Nanobody substitutions against putative monooxygenase GME11364

The target is putative monooxygenase GME11364, from leotiomyceta.

Target sequence: MAAKPTPSVSVHIRLTVDPNKINEFLEISRPMFDAVTAEPLNTFFEMYRDDKTPGVFKLVENWDADIDYMMNVQVKKEYYTPYHTALREILLKPHEVELYSRMPGNEWAKLDVKRYVDQE

Starting nanobody, numbered sequentially along the chain: QLQLVESGGGLVQAGGSMRLSCAASGTISNYNVGWHRQAPGKQRELVARIGSGKTYYDDSVKGRFTISRDNTKNTVYLQMNSLKVEDTAVYYCAAWVFVGGSLLFSKEYWGQGTQVTVSS

Backbone model:
Amino acid sequence: MAAKPTPSVSVHIRLTVDPNKINEFLEISRPMFDAVTAEPLNTFFEMYRDDKTPGVFKLVENWDADIDYMMNVQVKKEYYTPYHTALREILLKPHEVELYSRMPGNEWAKLDVKRYVDQE
Amino acid sequence: QLQLVESGGGLVQAGGSMRLSCAASGTISNYNVGWHRQAPGKQRELVARIGSGKTYYDDSVKGRFTISRDNTKNTVYLQMNSLKVEDTAVYYCAAWVFVGGSLLFSKEYWGQGTQVTVSS
């Protein structure tokens, strides 16, 4: 009898930022990114840009947590407050959020860890 | 439940001016408010946005349109000068507030729209 699946959630966020304020966006995002990636339950966090539409970004976050933990514990962390306050002033429309679960096991995942290590 | 009512649209000659108003049923001081427009057969597009004081304008209206807010009247204005035939559209007011961390969603409200017709 297999054990119960470990809780997981993948959070996909699309942000549409004023394209004239991308440097400001990256600056305000750094403290939030650093705090989130220090969380023990955060297992992945990457930011992507849309090359065809300047100012559009995608954040993909994977967590060893269920949605109840995310909604009742994680989102209440105080380090989000300065990020949201500043983001409010440069975000052109509401952010869009989608939630997924990782597929069971690692059959449908590949990570080349060497590609994510800073090179000297 | 926030209600938004646009007013001030109508028929105007090219080169003329018009001011649109977006009256909210409640306090909007913590909301982002934007004006969008939709010409026949086209997708709705953001024209201008105001946060607490920072503004954004689409390139097609920079220098001609000015967005402003009066929080004591819960009203946002769009002053449109040097109007062109291509400004003809239904103009919509939208208000949203971004709350919480990367997982929280915004609340977004839309008005019913006001027609602006610019004749040559």
């Amino acid at each position: 009898m297999a054990a119960k699946p470990t809780p997981s959630v993948s959070v996909h966020i699309r942000l549409t930022v004023d394209p004239n304020k991308i440097n400001e966006f990256l600056e305000i995002s750094r403290p939030m990114f650093d705090a989130v990636t220090a969380e023990p339950l955060n297992t992945f966090f990457e930011m992507y840009r849309d090359d065809k539409t300047p100012g559009v970004f995608k954040l993909v976050e994977n967590w060893d947590a269920d949605i109840d933990y995310m909604m009742n514990v994680q989102v209440k962390k105080e380090y989000y407050t300065p990020y949201h306050t500043a983001l409010r002033e440069i975000l052109l429309k509401p952010h869009e959020v989608e939630l997924y679960s990782r597929m069971p096991g690692n059959e449908w995942a590949k990570l080349d860890v060497k590609r994510y290590v800073d090179q000297e | 439940q926030l209600q938004l009512v646009e007013s001030g649209g109508g028929l105007v000659q090219a080169g003329g001016s018009m001011r649109l108003s977006c009256a909210a049923s409640g306090t909007i001081s913590n909301y982002n408010v934007g004006w969008h427009r939709q010409a026949p057969g086209k997708q709705r597009e953001l024209v201008a946005r105001i946060g607490s004081g920072k503004t954004y304008y689409d390139d097609s209206v920079k220098g001609r349109f000015t967005i402003s807010r009066d929080n004591t009247k819960n009203t946002v204005y769009l002053q449109m000068n040097s109007l062109k035939v291509e400004d003809t559209a239904v103009y919509y007011c939208a208000a949203w507030v971004f709350v919480g961390g990367s997982l929280l969603f915004s609340k977004e409200y839309w008005g019913q729209g006001t027609q602006v017709t610019v004749s040559s």

All structures and binding effects described here are inferred by computation, not measured.

Mutant 1. What does L104V, in CDR3, do to the starting design? Prediction: the modelled interaction gets weaker. Leu104 hydrogen-bonds through its backbone to target His95, whereas the mutant cannot be placed reliably on the target. Valine has the same backbone atoms, so its shorter, beta-branched side chain may be altering how the loop sits. The starting design remains the incumbent, the best design so far.

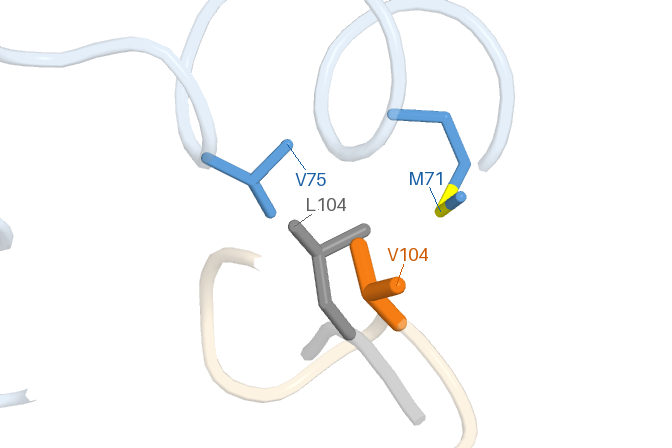
L104V is shown with the old side chain in gray, the new one in orange, and target Met71 and Val75 in blue. These views use one predicted model apiece and draw its polar contacts as dashes; a bond that most other predictions lack is treated as absent in the text.

Mutant 2. How does F98G, also in CDR3, fare? Prediction: computed affinity is lower, and the incumbent stays. The Phe98 ring rests against target Leu87, Leu91 and His95. With glycine, no dependable binding arrangement emerges, plausibly because this largely nonpolar patch loses its cover.

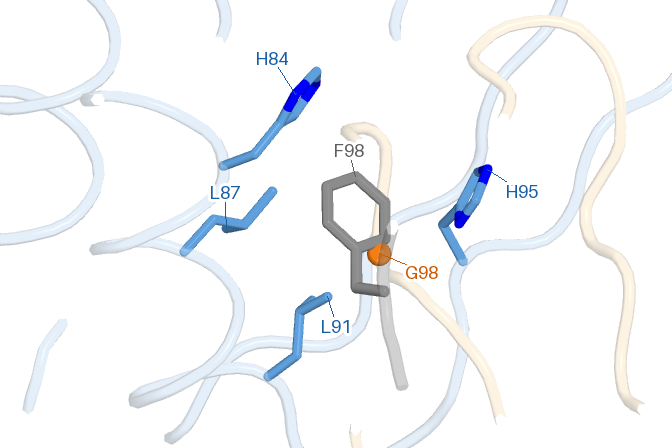
F98G is shown with target His84, Leu87, Leu91 and His95.

Mutant 3. What follows from G100S in CDR3? Prediction: a weaker modelled interaction, so glycine is kept. The Gly100 backbone hydrogen-bonds to target His84, while the contacts of serine are uncertain. Glycine allows close approaches and tight turns, and even a small side chain may hinder them here.

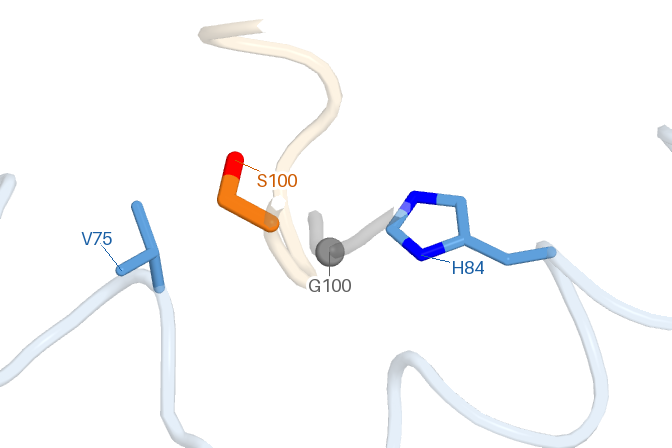
G100S appears beside target Val75 and His84.

Mutant 4. What happens when S52I in CDR2 is paired with F98D in CDR3? Prediction: expected affinity is lower, and neither substitution is retained. Ser52 hydrogen-bonds to target Glu89 through both backbone and side chain, and Phe98 covers target Leu87, Leu91 and His95. The mutant has no convincing placement. Isoleucine lacks the hydroxyl and aspartate brings charge to a greasy patch, so either could be responsible.

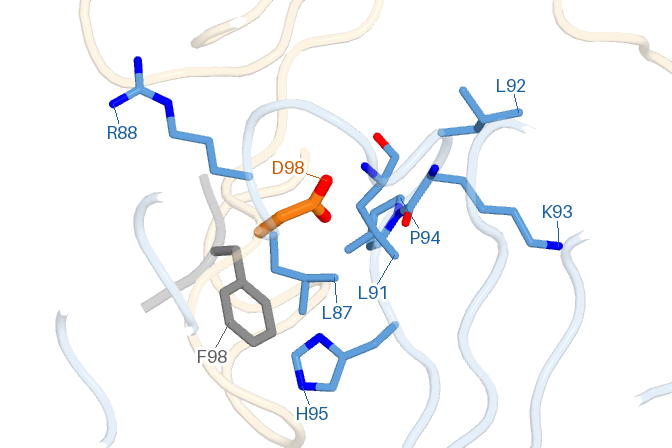
F98D, laid onto the earlier design's pose, is shown with target Leu87, Arg88 and Leu91 through His95.

Mutant 5. How do the CDR3 substitutions L103V and F105L compare with the incumbent? Prediction: together they weaken the modelled interaction, and both are dropped. Leu103 nestles against target Val11, Met70 and Val75, while Phe105 only grazes target His95. The new contacts cannot be assigned. Valine may fall short of the nonpolar surface that leucine reaches, but the two effects are not separated.

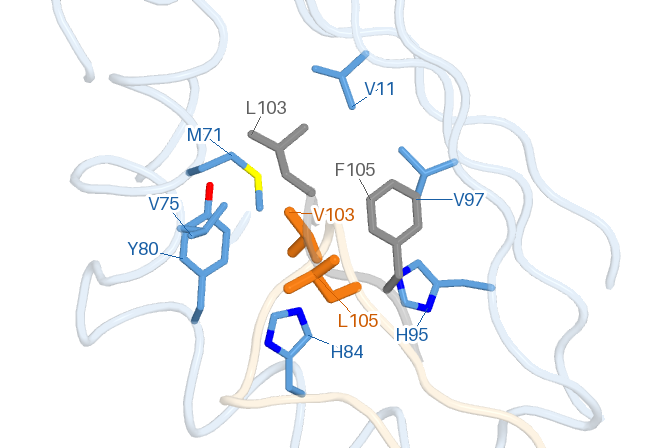
L103V and F105L are shown among target residues including Val11, Met71, Val75 and His95.

Mutant 6. What is the effect of S102N with S106N, both in CDR3? Prediction: computed affinity is about the same, and the incumbent stands. Both serines touch the target only lightly, as does Asn102. Asn106 lies against target Pro94 and hydrogen-bonds to the backbone and side chain of target His95. Binder Arg49 and Lys54 also gain contacts with target Arg88 and Glu89, respectively. The richer contacts do not explain the unchanged outcome.

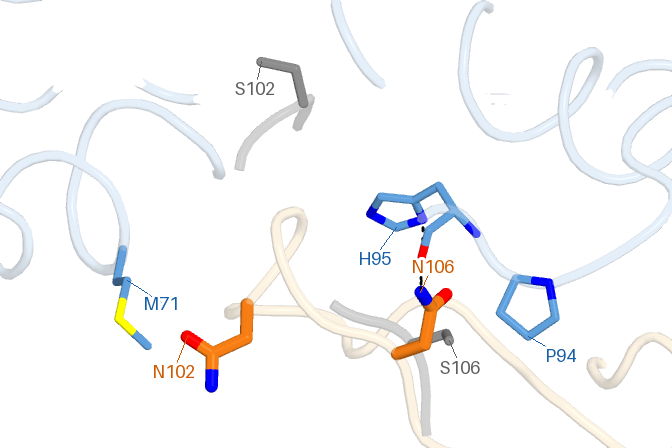
S102N and S106N are shown with target Met71, Pro94 and His95, with the old binder laid onto the new pose.

Mutant 7. What does F105I do on its own? Prediction: the modelled interaction becomes weaker, leaving the incumbent in place. Phe105 merely brushes target His95, yet the isoleucine mutant finds no well-defined position. So faint a contact hardly accounts for this, but branching close to the backbone might constrain CDR3 unfavorably.

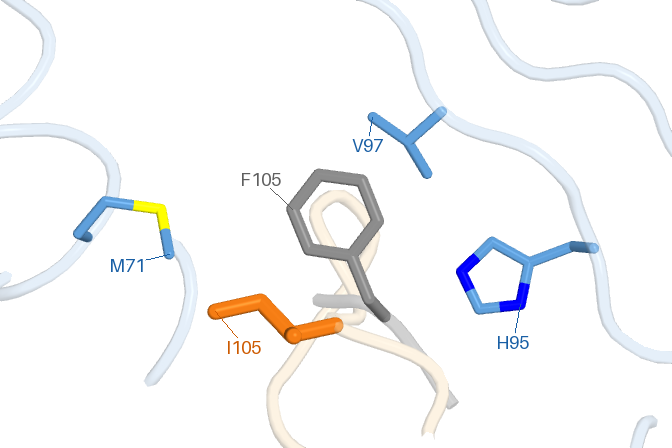
F105I appears with target Met71, His95 and Val97.

Mutant 8. How does the design respond to T55N in CDR2? Prediction: expected affinity is lower, and threonine stays. Thr55 makes only glancing contact with target Asp18 and Lys21, and the mutant complex is too uncertain to read. The contacts leave this result unexplained.

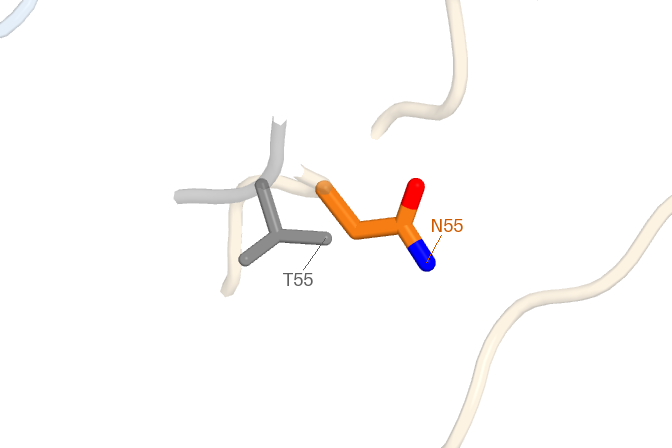
T55N is shown with no target residue close enough to be drawn.

Mutant 9. What comes of W96I in CDR3? Prediction: a weaker modelled interaction, so tryptophan is retained. Trp96 lies against target Lys93 and Pro94, whereas no trustworthy fit is found with isoleucine. A broad aromatic face suits a proline ring and the carbon chain of lysine, and a smaller side chain probably cannot span them.

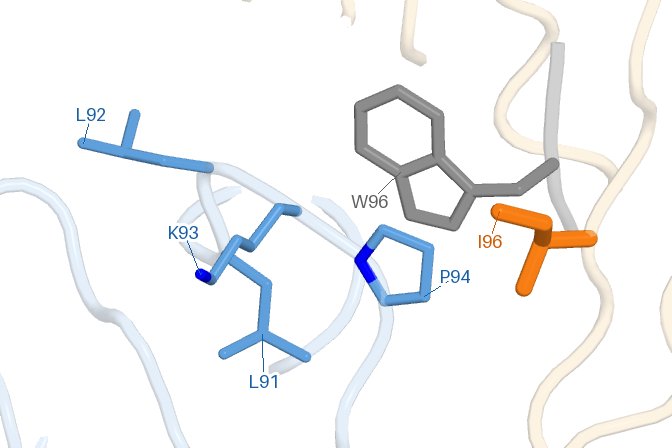
W96I is shown beside target Leu91, Leu92, Lys93 and Pro94.

Mutant 10. How does G53T in CDR2 fare? Prediction: computed affinity is higher, and this mutant becomes the incumbent. Gly53 scarcely meets target Glu89, but Thr53 hydrogen-bonds to it through both backbone and hydroxyl. Binder Lys54 adds a backbone hydrogen bond and packing with the same glutamate, and binder Ser102 settles against target Val75. The gain likely comes from surrounding the carboxylate with hydrogen-bond donors.

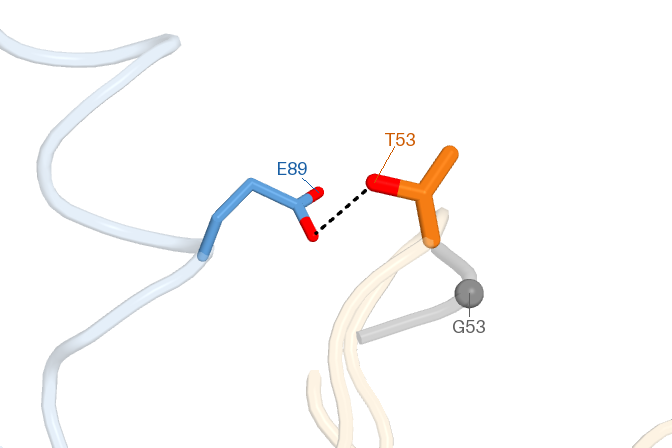
G53T is shown with target Glu89.

Mutant 11. What happens with N30D in CDR1 and V97G in CDR3? Prediction: the modelled interaction gets stronger, and both join G53T in the incumbent. Position 30 only skims target Arg88 before and after, and position 97 has no steady target contact in either form. Elsewhere, binder Trp96 gains packing against target Leu92, and binder Leu103 against target Ile13 and His95. Glycine may let CDR3 settle differently, or aspartate may complement the arginine's charge, but neither substitution can be credited alone.

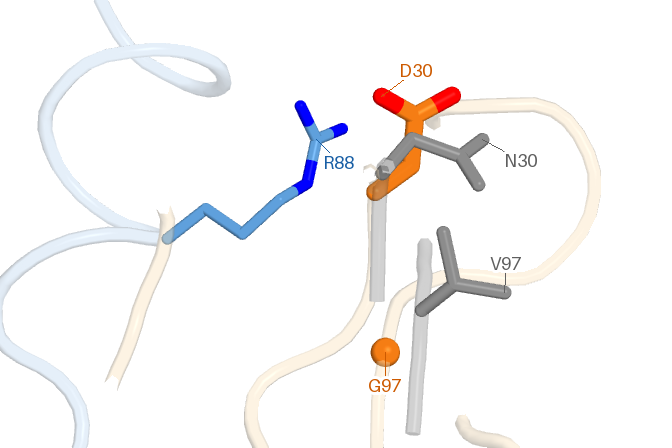
N30D and V97G are shown with target Arg88.

Mutant 12. What is the effect of Y56A in CDR2 together with S102A in CDR3? Prediction: expected affinity is far lower, and the incumbent is unchanged. Tyr56 rests on target Asp18 and Leu92, and Ser102 on target Val75. The double mutant cannot be positioned with confidence. Losing the tyrosine ring is the larger chemical change, although this pair cannot establish which loss matters more.

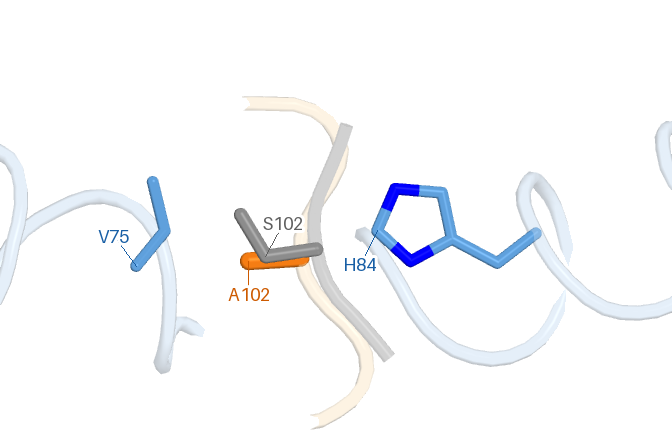
S102A appears with target Val75 and His84.

Mutant 13. What does N32D in CDR1 do? Prediction: the modelled interaction gets much weaker, so asparagine stays. The Asn32 side chain hydrogen-bonds to the backbone of target Arg88, while the mutant has no clear binding mode. Aspartate is similar in shape but cannot donate a hydrogen bond to a backbone carbonyl, and nearby target Glu89 may repel its charge.

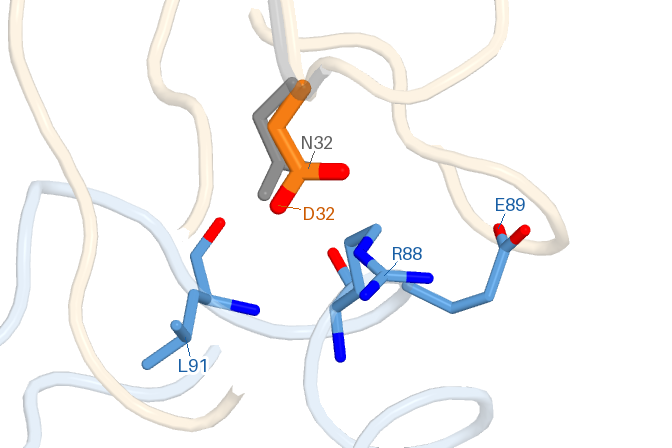
N32D, laid onto the earlier design's pose, is shown with target Arg88, Glu89 and Leu91.

Mutant 14. How does W96Q in CDR3 compare with the incumbent? Prediction: computed affinity is much lower, and the substitution is dropped. Trp96 now spans target Leu92, Lys93 and Pro94, and no reliable complex emerges with glutamine. Both a nonpolar and a polar replacement do poorly, which suggests that the large, flat ring is what suits this surface.

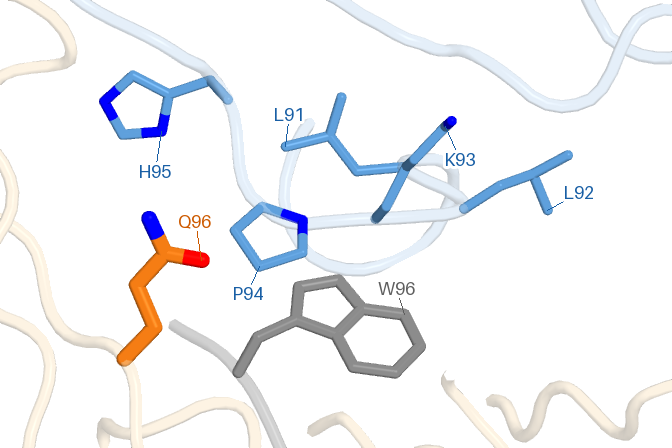
W96Q is shown with target Leu91 through His95.

Mutant 15. What follows from F105N in CDR3? Prediction: the modelled interaction is essentially unchanged, and the incumbent remains. In this background Phe105 leans on target Met71 and hydrogen-bonds through its backbone to target His95. Asn105 keeps no steady contact, and binder Leu104 loses its packing against target Val11. These losses cost little, suggesting that the ring is dispensable.

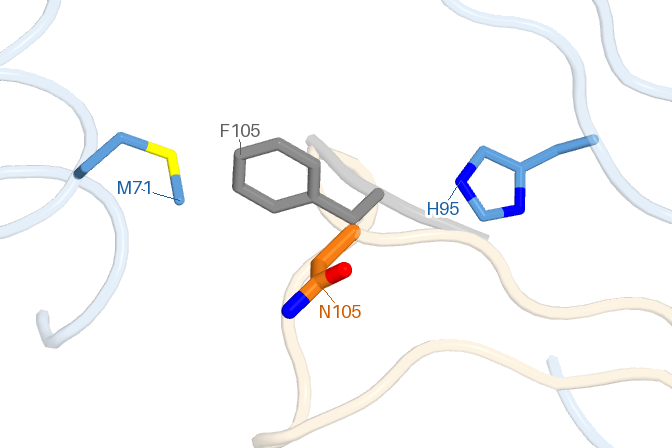
F105N appears beside target Met71 and His95.

Mutant 16. What comes of F105G at the same position? Prediction: expected affinity is higher, making this mutant the incumbent. Gly105 gives up the contact with target Met71 but keeps the backbone hydrogen bond to target His95. Binder Trp96 gains a hydrogen bond to the backbone of target Lys93, while binder Phe98 loses its packing against target Leu87. Backbone freedom may matter more here than bulk. That would fit the neutral asparagine and, in the starting background, the unfavorable isoleucine, while leucine appears only as part of a pair.

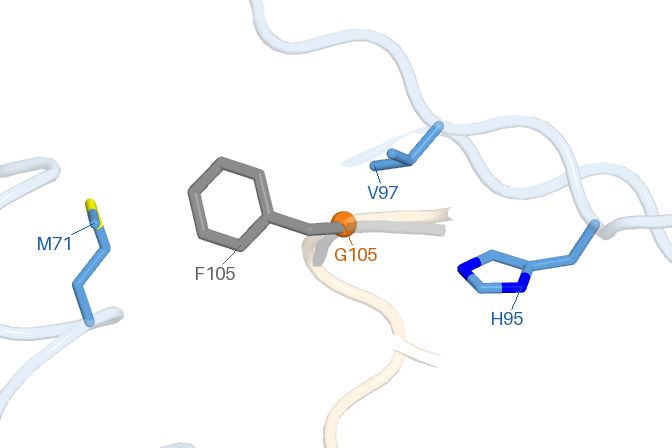
F105G is shown with target Met71, His95 and Val97.

The best design overall is mutant 16, which carries N30D, G53T, V97G and F105G. Its predicted affinity is far higher than that of the starting design, and its interface is modelled with moderate confidence.

Final sequence: QLQLVESGGGLVQAGGSMRLSCAASGTISDYNVGWHRQAPGKQRELVARIGSTKTYYDDSVKGRFTISRDNTKNTVYLQMNSLKVEDTAVYYCAAWGFVGGSLLGSKEYWGQGTQVTVSS

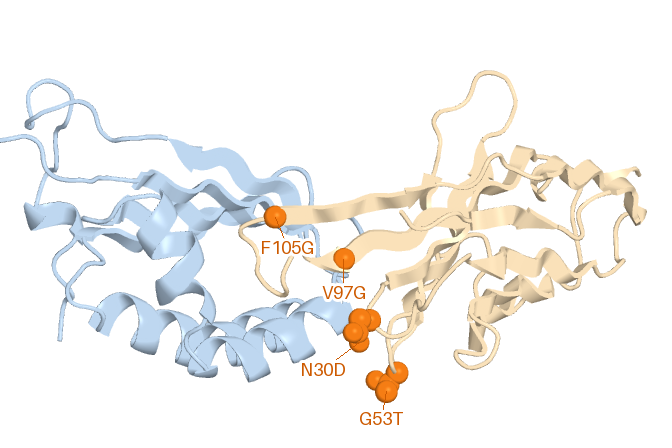
The whole final complex is shown with the target in pale blue, the binder in pale orange, and the side chains that differ from the start as orange spheres.

What does this target want from a binder? Around its helical residues Arg88 and Glu89, the predictions favor hydrogen-bond donors. These include a neutral amide at binder position 32 and small hydroxyl-bearing residues at 52 and 53, although Thr53 bonds only through its backbone in the final model. Binder Arg49 bonds to the backbone of target Glu89, and binder Lys54 forms a salt bridge with target Glu24, but neither is tested by substitution.

Along the target stretch from Leu91 to His95, the predictions favor aromatic rings: binder Trp96, Phe98 and, on the evidence of a paired substitution, Tyr56. They also favor leucines at binder positions 103 and 104, which between them cover target Val11, Ile13, Met70, Met71, Val75 and Leu87 in the final model. Glycine is preferred at binder positions 100 and 105, in a loop whose backbone hydrogen-bonds to target His84 and His95.

The predictions argue against removing those aromatic rings, putting a negative charge at binder position 32, adding a side chain at 100, or placing beta-branched residues at 104 and 105.